The target was a T9SS type A sorting domain-containing protein from Nonlabens.

Target sequence: MTTASTGEATDSSIRLYPNPAHKFIKITANNPIKSVSITEMHGRMISQTQFTGISNEQRVELAQLVSGIYFVTVKSDVGEKVEKLIVH

Starting nanobody, numbered sequentially along the chain: QVQLVESGGGLVQAGGSLRLSCAASESLSSILAMGWFRQAPGPEREFVATILIDDGFTYYRNSVKGRFTISRDNAKNTVYLQMNNMKPEDTAVYYCAALRKSGRVGPDGFQYWGQGTQVTVSS

A model of the two together, with the target as the first chain:
Amino acid sequence: MTTASTGEATDSSIRLYPNPAHKFIKITANNPIKSVSITEMHGRMISQTQFTGISNEQRVELAQLVSGIYFVTVKSDVGEKVEKLIVH
Amino acid sequence: QVQLVESGGGLVQAGGSLRLSCAASESLSSILAMGWFRQAPGPEREFVATILIDDGFTYYRNSVKGRFTISRDNAKNTVYLQMNNMKPEDTAVYYCAALRKSGRVGPDGFQYWGQGTQVTVSS
């Protein structure tokens, strides 16, 4: 039995809040956060932020997003997670 | 790893209705969103509809709003696209797509894709 592929590693410690959000979100995890990407409901990537530090907490500004629902992919050193984000 | 199998495509007269089904190989509880896309004869694949599995929220391309309805049946691990008042411009190969709660978003946004099912609307 082969191990799970690299693309399926999940970091279940990843949380983002507030949700719904207005101007920003905070993302926390038990491991350093490497990147955050925001994707529209139809799949188009709107933004991607790479982080060079070693921090388990990052802030992402949303001021340029119109109200709606987005998918947020968070990558950490050990895995990744996709979350629904509601922006007011 | 998520396999998606579309069914229900075929030939329909303009003004008619057709329902597409997309069966997922795993429980919908692990899936954040499922959607339908279509590829007409021509260069572009286009978005049709998305459903968020947990709360049932739906989002549609403007040109299909009011005519198409996306829905899900969690017990059958299946998402549907009910297409009413169909027009010749709806002719396309329709693809089901899924985005898991964990994993990686691909270049087109969704991780997993079905094989497609042909829908043809005759005038």

All structures and outcomes reported here are model predictions, not experimental results.

## Round 1: Gly109Asn

The binder carrying Gly109Asn was predicted to underperform the starting design in binding the target. Gly109, in CDR3, had formed a backbone-to-backbone hydrogen bond with target Gly43, whereas the variant could not be placed reliably. So close an approach may leave little room for a side chain.

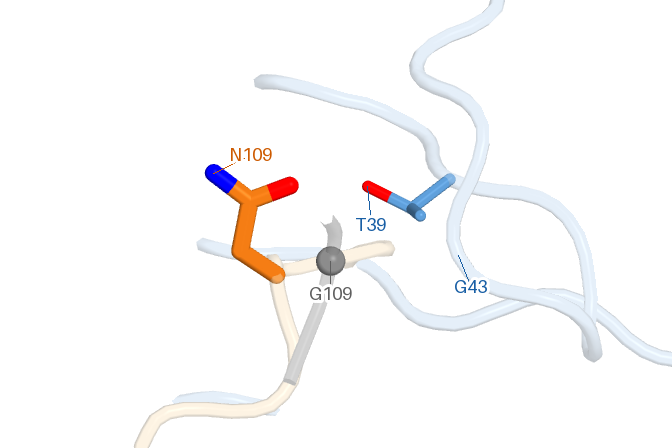
Gly109Asn overlaid on the earlier pose near target Thr39 and Gly43, with the old residue gray, the new orange and target residues blue. Throughout, dashed lines are the polar contacts of just the one model drawn; the text counts only contacts that most of the models share.

## Round 2: Asp55Gln

Benchmarked against the starting design, Asp55Gln ranked lower for predicted binding. Asp55, in CDR2, had formed a salt bridge with target Lys84. Glutamine is longer and uncharged, and no dependable complex emerged, suggesting that a short acidic side chain suited this site.

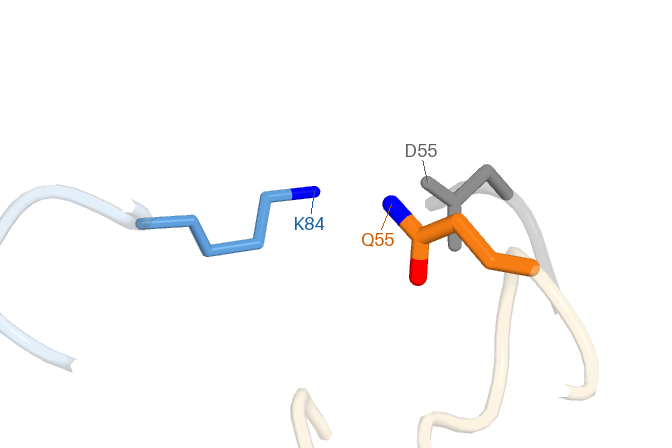
Asp55Gln beside target Lys84.

## Round 3: Asp55Glu, Ser102Asp and Phe110Leu

The variant combining Asp55Glu, Ser102Asp and Phe110Leu had lower predicted affinity than the starting design. Glutamate preserved the charge at position 55, but CDR3 also gave up Ser102, which had hydrogen-bonded to target Thr10, and the loosely contacting Phe110 ring. The binding mode became uncertain, and no single mutation could be blamed.

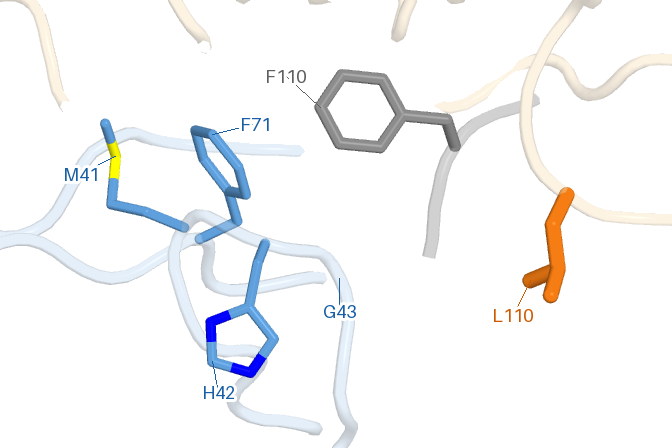
Phe110Leu overlaid on the earlier pose near target Met41, His42, Gly43 and Phe71.

## Round 4: Ala33Asp

With Ala33Asp, predicted binding deteriorated. Ala33, in CDR1, had rested against target Phe71, and the variant adopted no convincing orientation. Pressing a carboxylate against an aromatic ring probably cost it hydration without supplying a compensating partner.

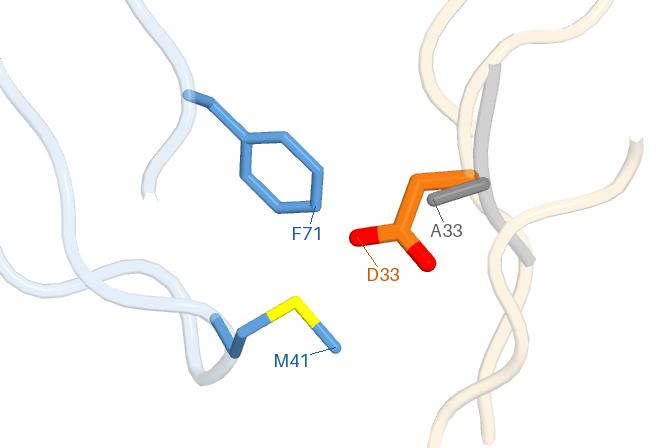
Ala33Asp overlaid on the earlier pose near target Met41 and Phe71.

## Round 5: Arg104Ala

With Arg104Ala installed, the nanobody was predicted to be a superior binder. Arg104, in CDR3, had lain near the similarly charged target Lys75, whereas Ala104 made a backbone hydrogen bond to target Glu80. Relief of repulsion plausibly let the loop settle, and this variant became the best design so far.

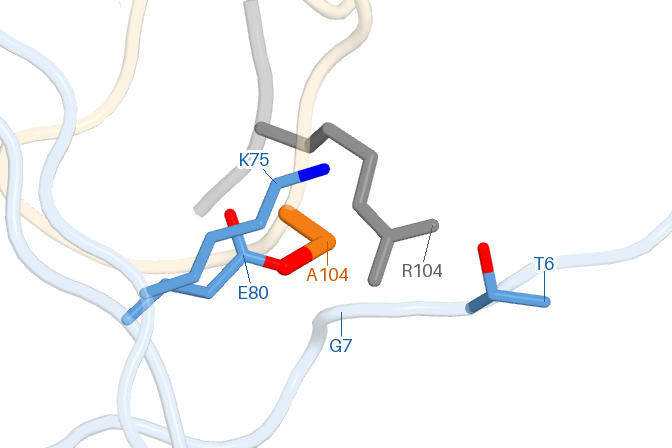
Arg104Ala with target Thr6, Gly7, Lys75 and Glu80.

## Round 6: Ser102Trp

The modelled interaction benefited greatly from Ser102Trp, which was carried forward. Serine had contacted target Thr10; tryptophan lay against both Thr10 and Glu8 and hydrogen-bonded to the Glu8 backbone. Its broad ring, bearing a hydrogen-bond donor, apparently suited this target loop enough to outweigh losing the Ala104 bond and binder Leu52's contact with target Lys84.

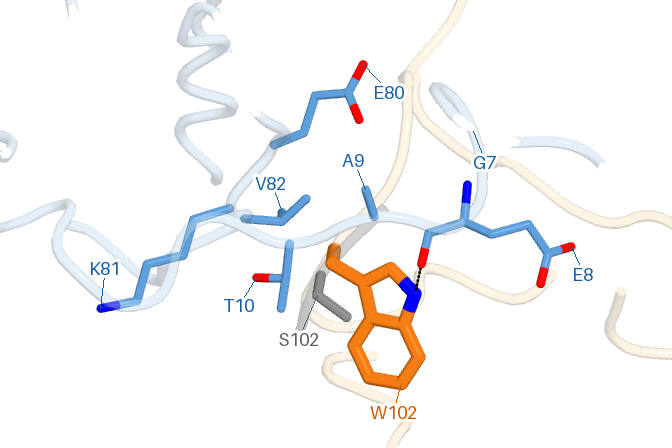
Ser102Trp with target Gly7 to Thr10 and Glu80 to Val82.

## Round 7: Trp102Gly, Gly103Ser and Pro107Asp

The binder carrying Trp102Gly, Gly103Ser and Pro107Asp was predicted to fall far short of the best design so far, and its position on the target was unresolved. Removing the ring that had covered target Glu8 and Thr10 was a plausible cause, although the other CDR3 mutations may also have contributed.

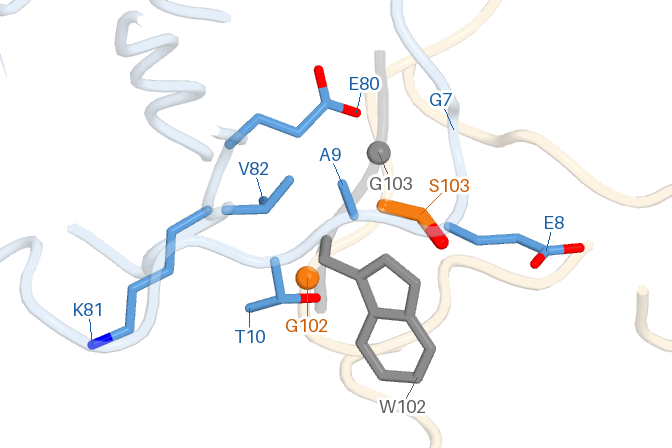
Trp102Gly and Gly103Ser with target Gly7 to Thr10 and Glu80 to Val82.

## Round 8: Pro107Trp

Against the best design so far, Pro107Trp ranked far lower for predicted binding. Proline had grazed target Gly43, and tryptophan merely brushed Gly43 and Met45. Binder Phe37 gained contact with target His42, while binder Leu52 left target Ile69. These shifts explained little, but proline may have helped shape CDR3.

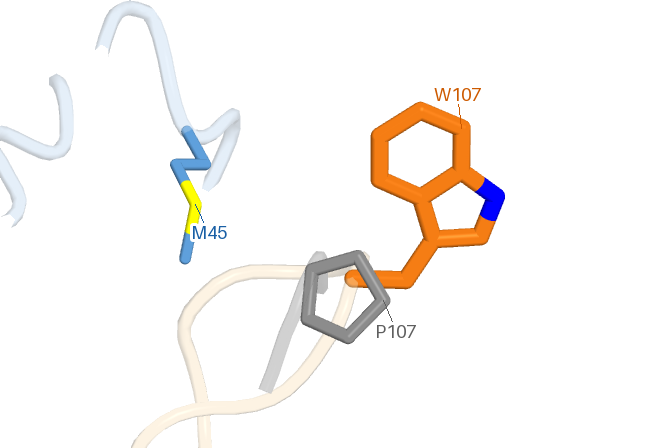
Pro107Trp beside target Met45.

## Round 9: Gly103Asn

The computed affinity of the Gly103Asn variant was far lower than that of the best design so far. Glycine had only skirted the target. Asn103 gained a backbone hydrogen bond to target Glu80, and binder Phe37, Leu52 and Phe110 added packing, but Val105 left target Thr73 and Gly109 lost its bond to target Gly43. A side chain here seemingly displaced the rest of CDR3.

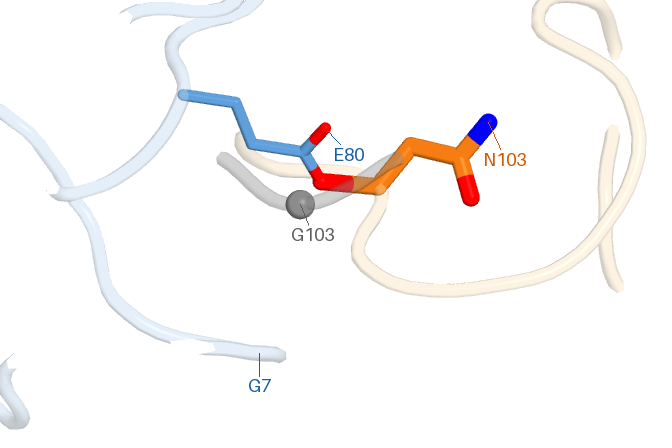
Gly103Asn with target Gly7 and Glu80.

## Round 10: Thr50Ser

For Thr50Ser, the prediction was a sharp deterioration in binding. Thr50, in CDR2, had hydrogen-bonded to the backbone of target Met41, which serine scarcely reached despite retaining a hydroxyl. Threonine's methyl group probably helped to orient that hydroxyl.

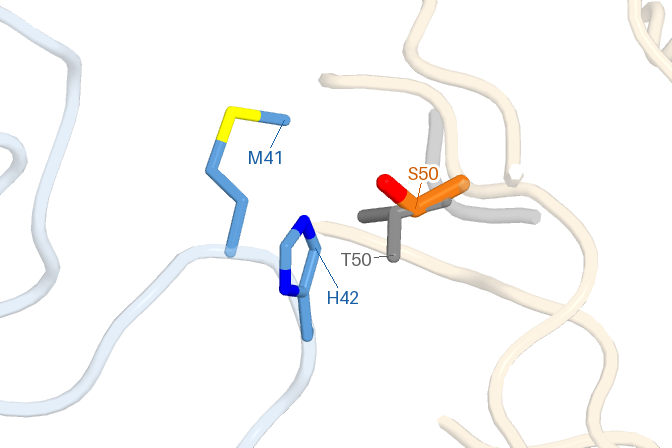
Thr50Ser with target Met41 and His42.

## Round 11: Gly103Ser, Gly109Val and Phe110Asp

With Gly103Ser, Gly109Val and Phe110Asp installed, the nanobody was expected to be a far inferior binder, and no credible complex was obtained. Gly109 had bonded to target Gly43, and Phe110 had leaned against it. Added bulk at the glycines or the new charge could each have been responsible.

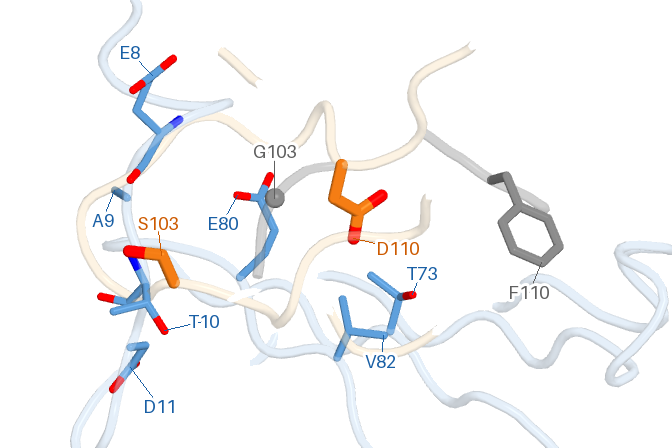
Phe110Asp and Gly103Ser overlaid on the earlier pose near target Glu8 to Asp11, Thr73, Glu80 and Val82.

## Round 12: Phe57Tyr, Gly106Pro and Asp108Ser

With Phe57Tyr, Gly106Pro and Asp108Ser together, the predicted interaction benefited, and all were carried forward. Tyr57, in CDR2, preserved the packing against target Met41 and Ile69, while positions 106 and 108 stayed at the fringe, near target Met45 and Gly43. The contacts did not explain the gain; proline may have stiffened CDR3, but no mutation was tested alone.

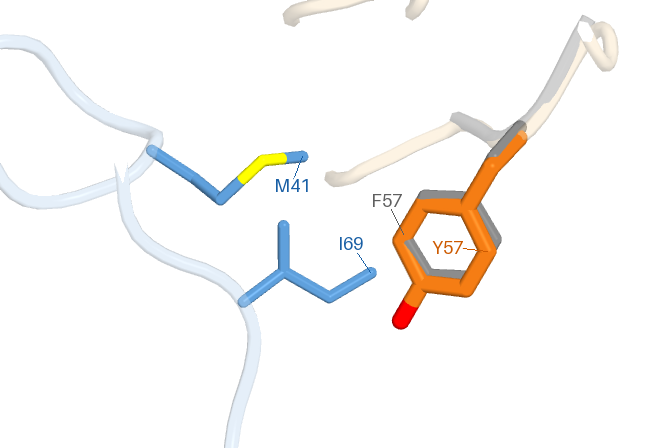
Phe57Tyr with target Met41 and Ile69.

## Round 13: Tyr57Leu, Leu99Ile and Ser108Lys

The binder carrying Tyr57Leu, Leu99Ile and Ser108Lys was predicted to underperform the best design so far. Leu57 lost target Met41 and barely reached Ile69, Ile99 kept target Phe71 but lost Val82, and Lys108 remained peripheral. CDR3 made new contacts elsewhere, though Val105 left target Thr73. Thinner hydrophobic coverage was a likely cause, but the mutations' effects could not be separated.

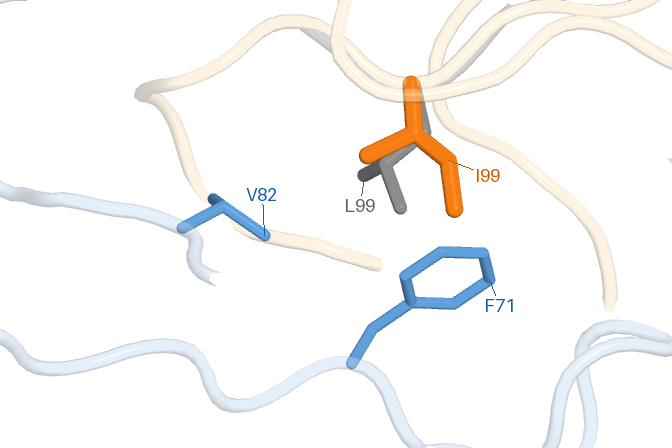
Leu99Ile with target Phe71 and Val82.

## Round 14: Arg100Lys

Benchmarked against the best design so far, Arg100Lys ranked about equally for predicted binding and was not adopted. Arg100, in CDR3, had formed a salt bridge with target Glu8, whereas lysine only grazed Glu8 and Val82. The bridge thus seemed dispensable, at least while the positive charge remained.

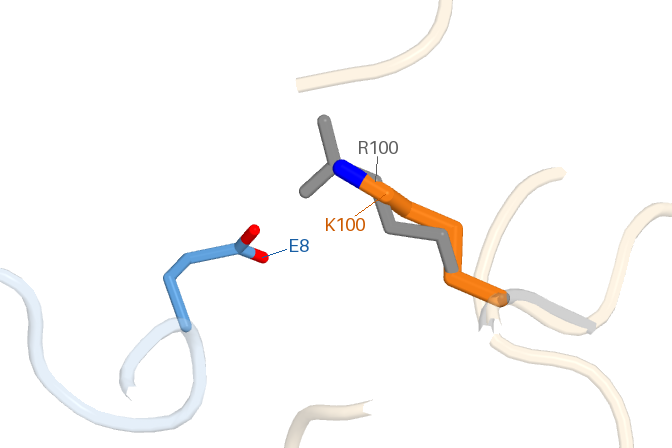
Arg100Lys beside target Glu8.

## Round 15: Thr50Leu, Gly103Tyr and Pro107Val

The variant combining Thr50Leu, Gly103Tyr and Pro107Val had far lower computed affinity than the best design so far, and could not be positioned with confidence. Leucine removed the hydroxyl that had bonded to target Met41, while the other mutations replaced residues that probably shaped CDR3. Any of these could have contributed.

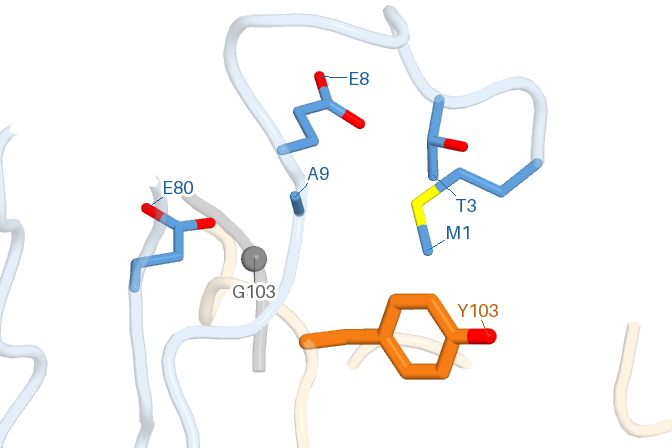
Gly103Tyr with target Met1, Thr3, Glu8, Ala9 and Glu80.

## Round 16: Leu99Met

With Leu99Met, predicted binding declined. Both side chains, in CDR3, lay against target Phe71 and Val82, and the variant even added contacts from binder Val105 to target Val82 and from binder Pro107 to the target Met45 backbone. The contacts therefore left the decline unexplained, though leucine's shape may simply have fitted best.

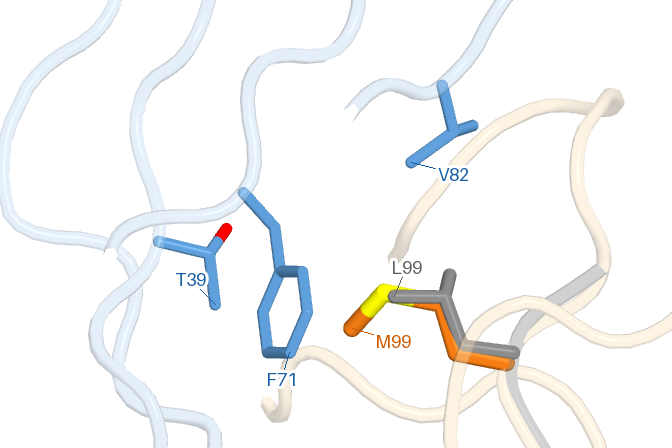
Leu99Met with target Thr39, Phe71 and Val82.

## Round 17: Val105Ile

With Val105Ile installed, the nanobody was predicted to be a much poorer binder. Isoleucine retained valine's packing against target Thr73, but binder Trp102 lost its hydrogen bond to the target Glu8 backbone. The extra carbon may have nudged CDR3 enough to unseat the tryptophan.

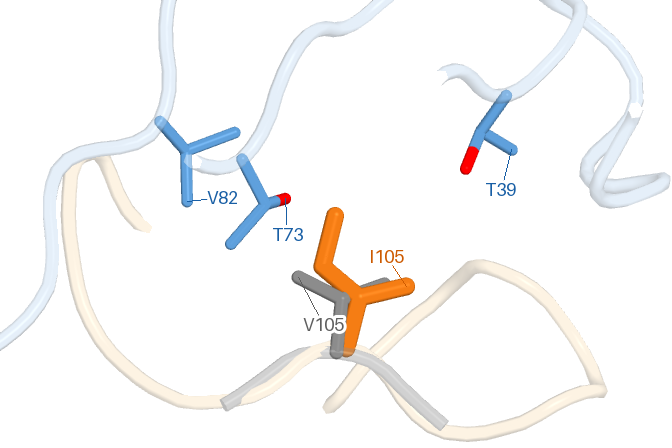
Val105Ile with target Thr39, Thr73 and Val82.

## Round 18: Asp55Phe

The modelled interaction suffered severely with Asp55Phe, and the variant found no well-defined placement. Phenylalanine could not reproduce the salt bridge to target Lys84. Together with the glutamine result, this suggested a need for negative charge, although glutamate was never tested alone.

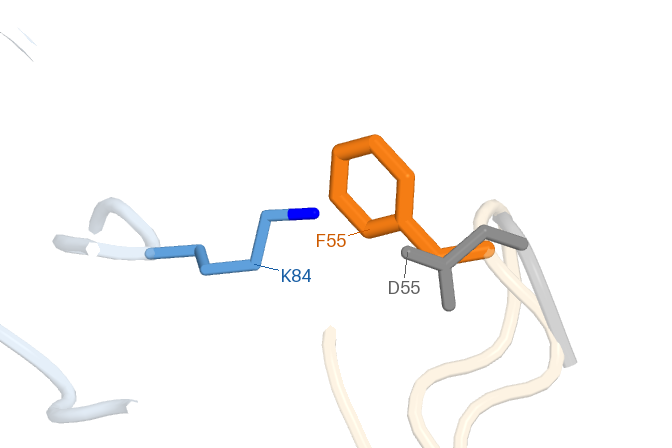
Asp55Phe overlaid on the earlier pose near target Lys84.

## Round 19: Leu32Tyr

The binder carrying Leu32Tyr was predicted to perform far below the best design so far. Leu32, in CDR1, had nestled against target Phe71, Val82 and Glu83, whereas the variant's binding mode was uncertain. The larger, rigid ring probably did not fit against these strands.

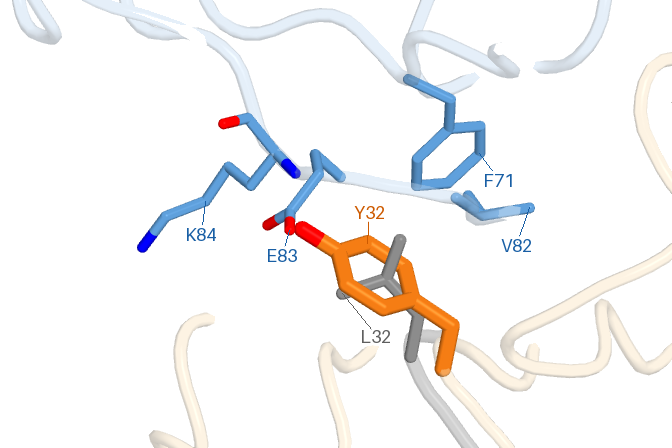
Leu32Tyr with target Phe71, Val82, Glu83 and Lys84.

## The final design and the target's preferences

The best design overall came from round 12 and carried Phe57Tyr, Ser102Trp, Arg104Ala, Gly106Pro and Asp108Ser. It was predicted to bind far better than the starting nanobody, through a confidently modelled interface.

Final sequence: QVQLVESGGGLVQAGGSLRLSCAASESLSSILAMGWFRQAPGPEREFVATILIDDGYTYYRNSVKGRFTISRDNAKNTVYLQMNNMKPEDTAVYYCAALRKWGAVPPSGFQYWGQGTQVTVSS

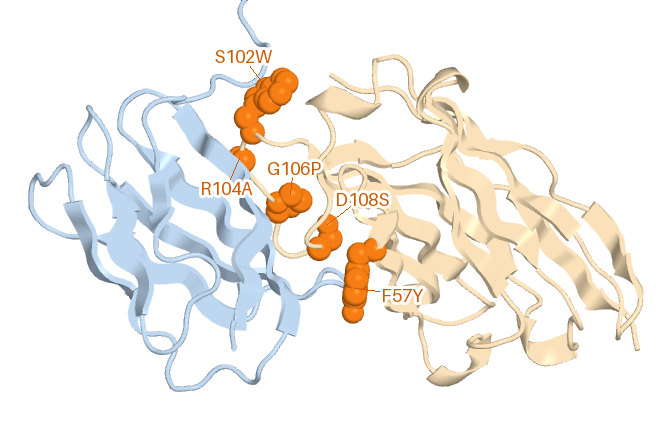
The final complex, with the target pale blue, the binder pale orange and side chains that differ from the start as orange spheres.

The predictions favored closely fitted nonpolar side chains over the target's strands: Leu32, Ala33 and Leu99 on target Phe71, both leucines also on Val82, and Val105 on Thr73. Binder Leu52, Tyr57 and Tyr59 covered target Met41, with the first two reaching Ile69, while framework Phe47 met target His42.

Around this core, they favored Thr50 bonding to the target Met41 backbone, Asp55 pairing with target Lys84, and tryptophan at 102 across target Glu8 and Thr10. Binder Lys101 and Gly109 supplied backbone bonds to target Val82 and Gly43, and position 100 accepted arginine or lysine.

The predictions disfavored positive charge near target Lys75, a carboxylate against target Phe71, extra bulk at binder positions 32 and 105, and replacement of Gly103, Pro107 or Gly109. New contacts alone did not ensure better predicted binding, particularly when existing CDR3 contacts were lost.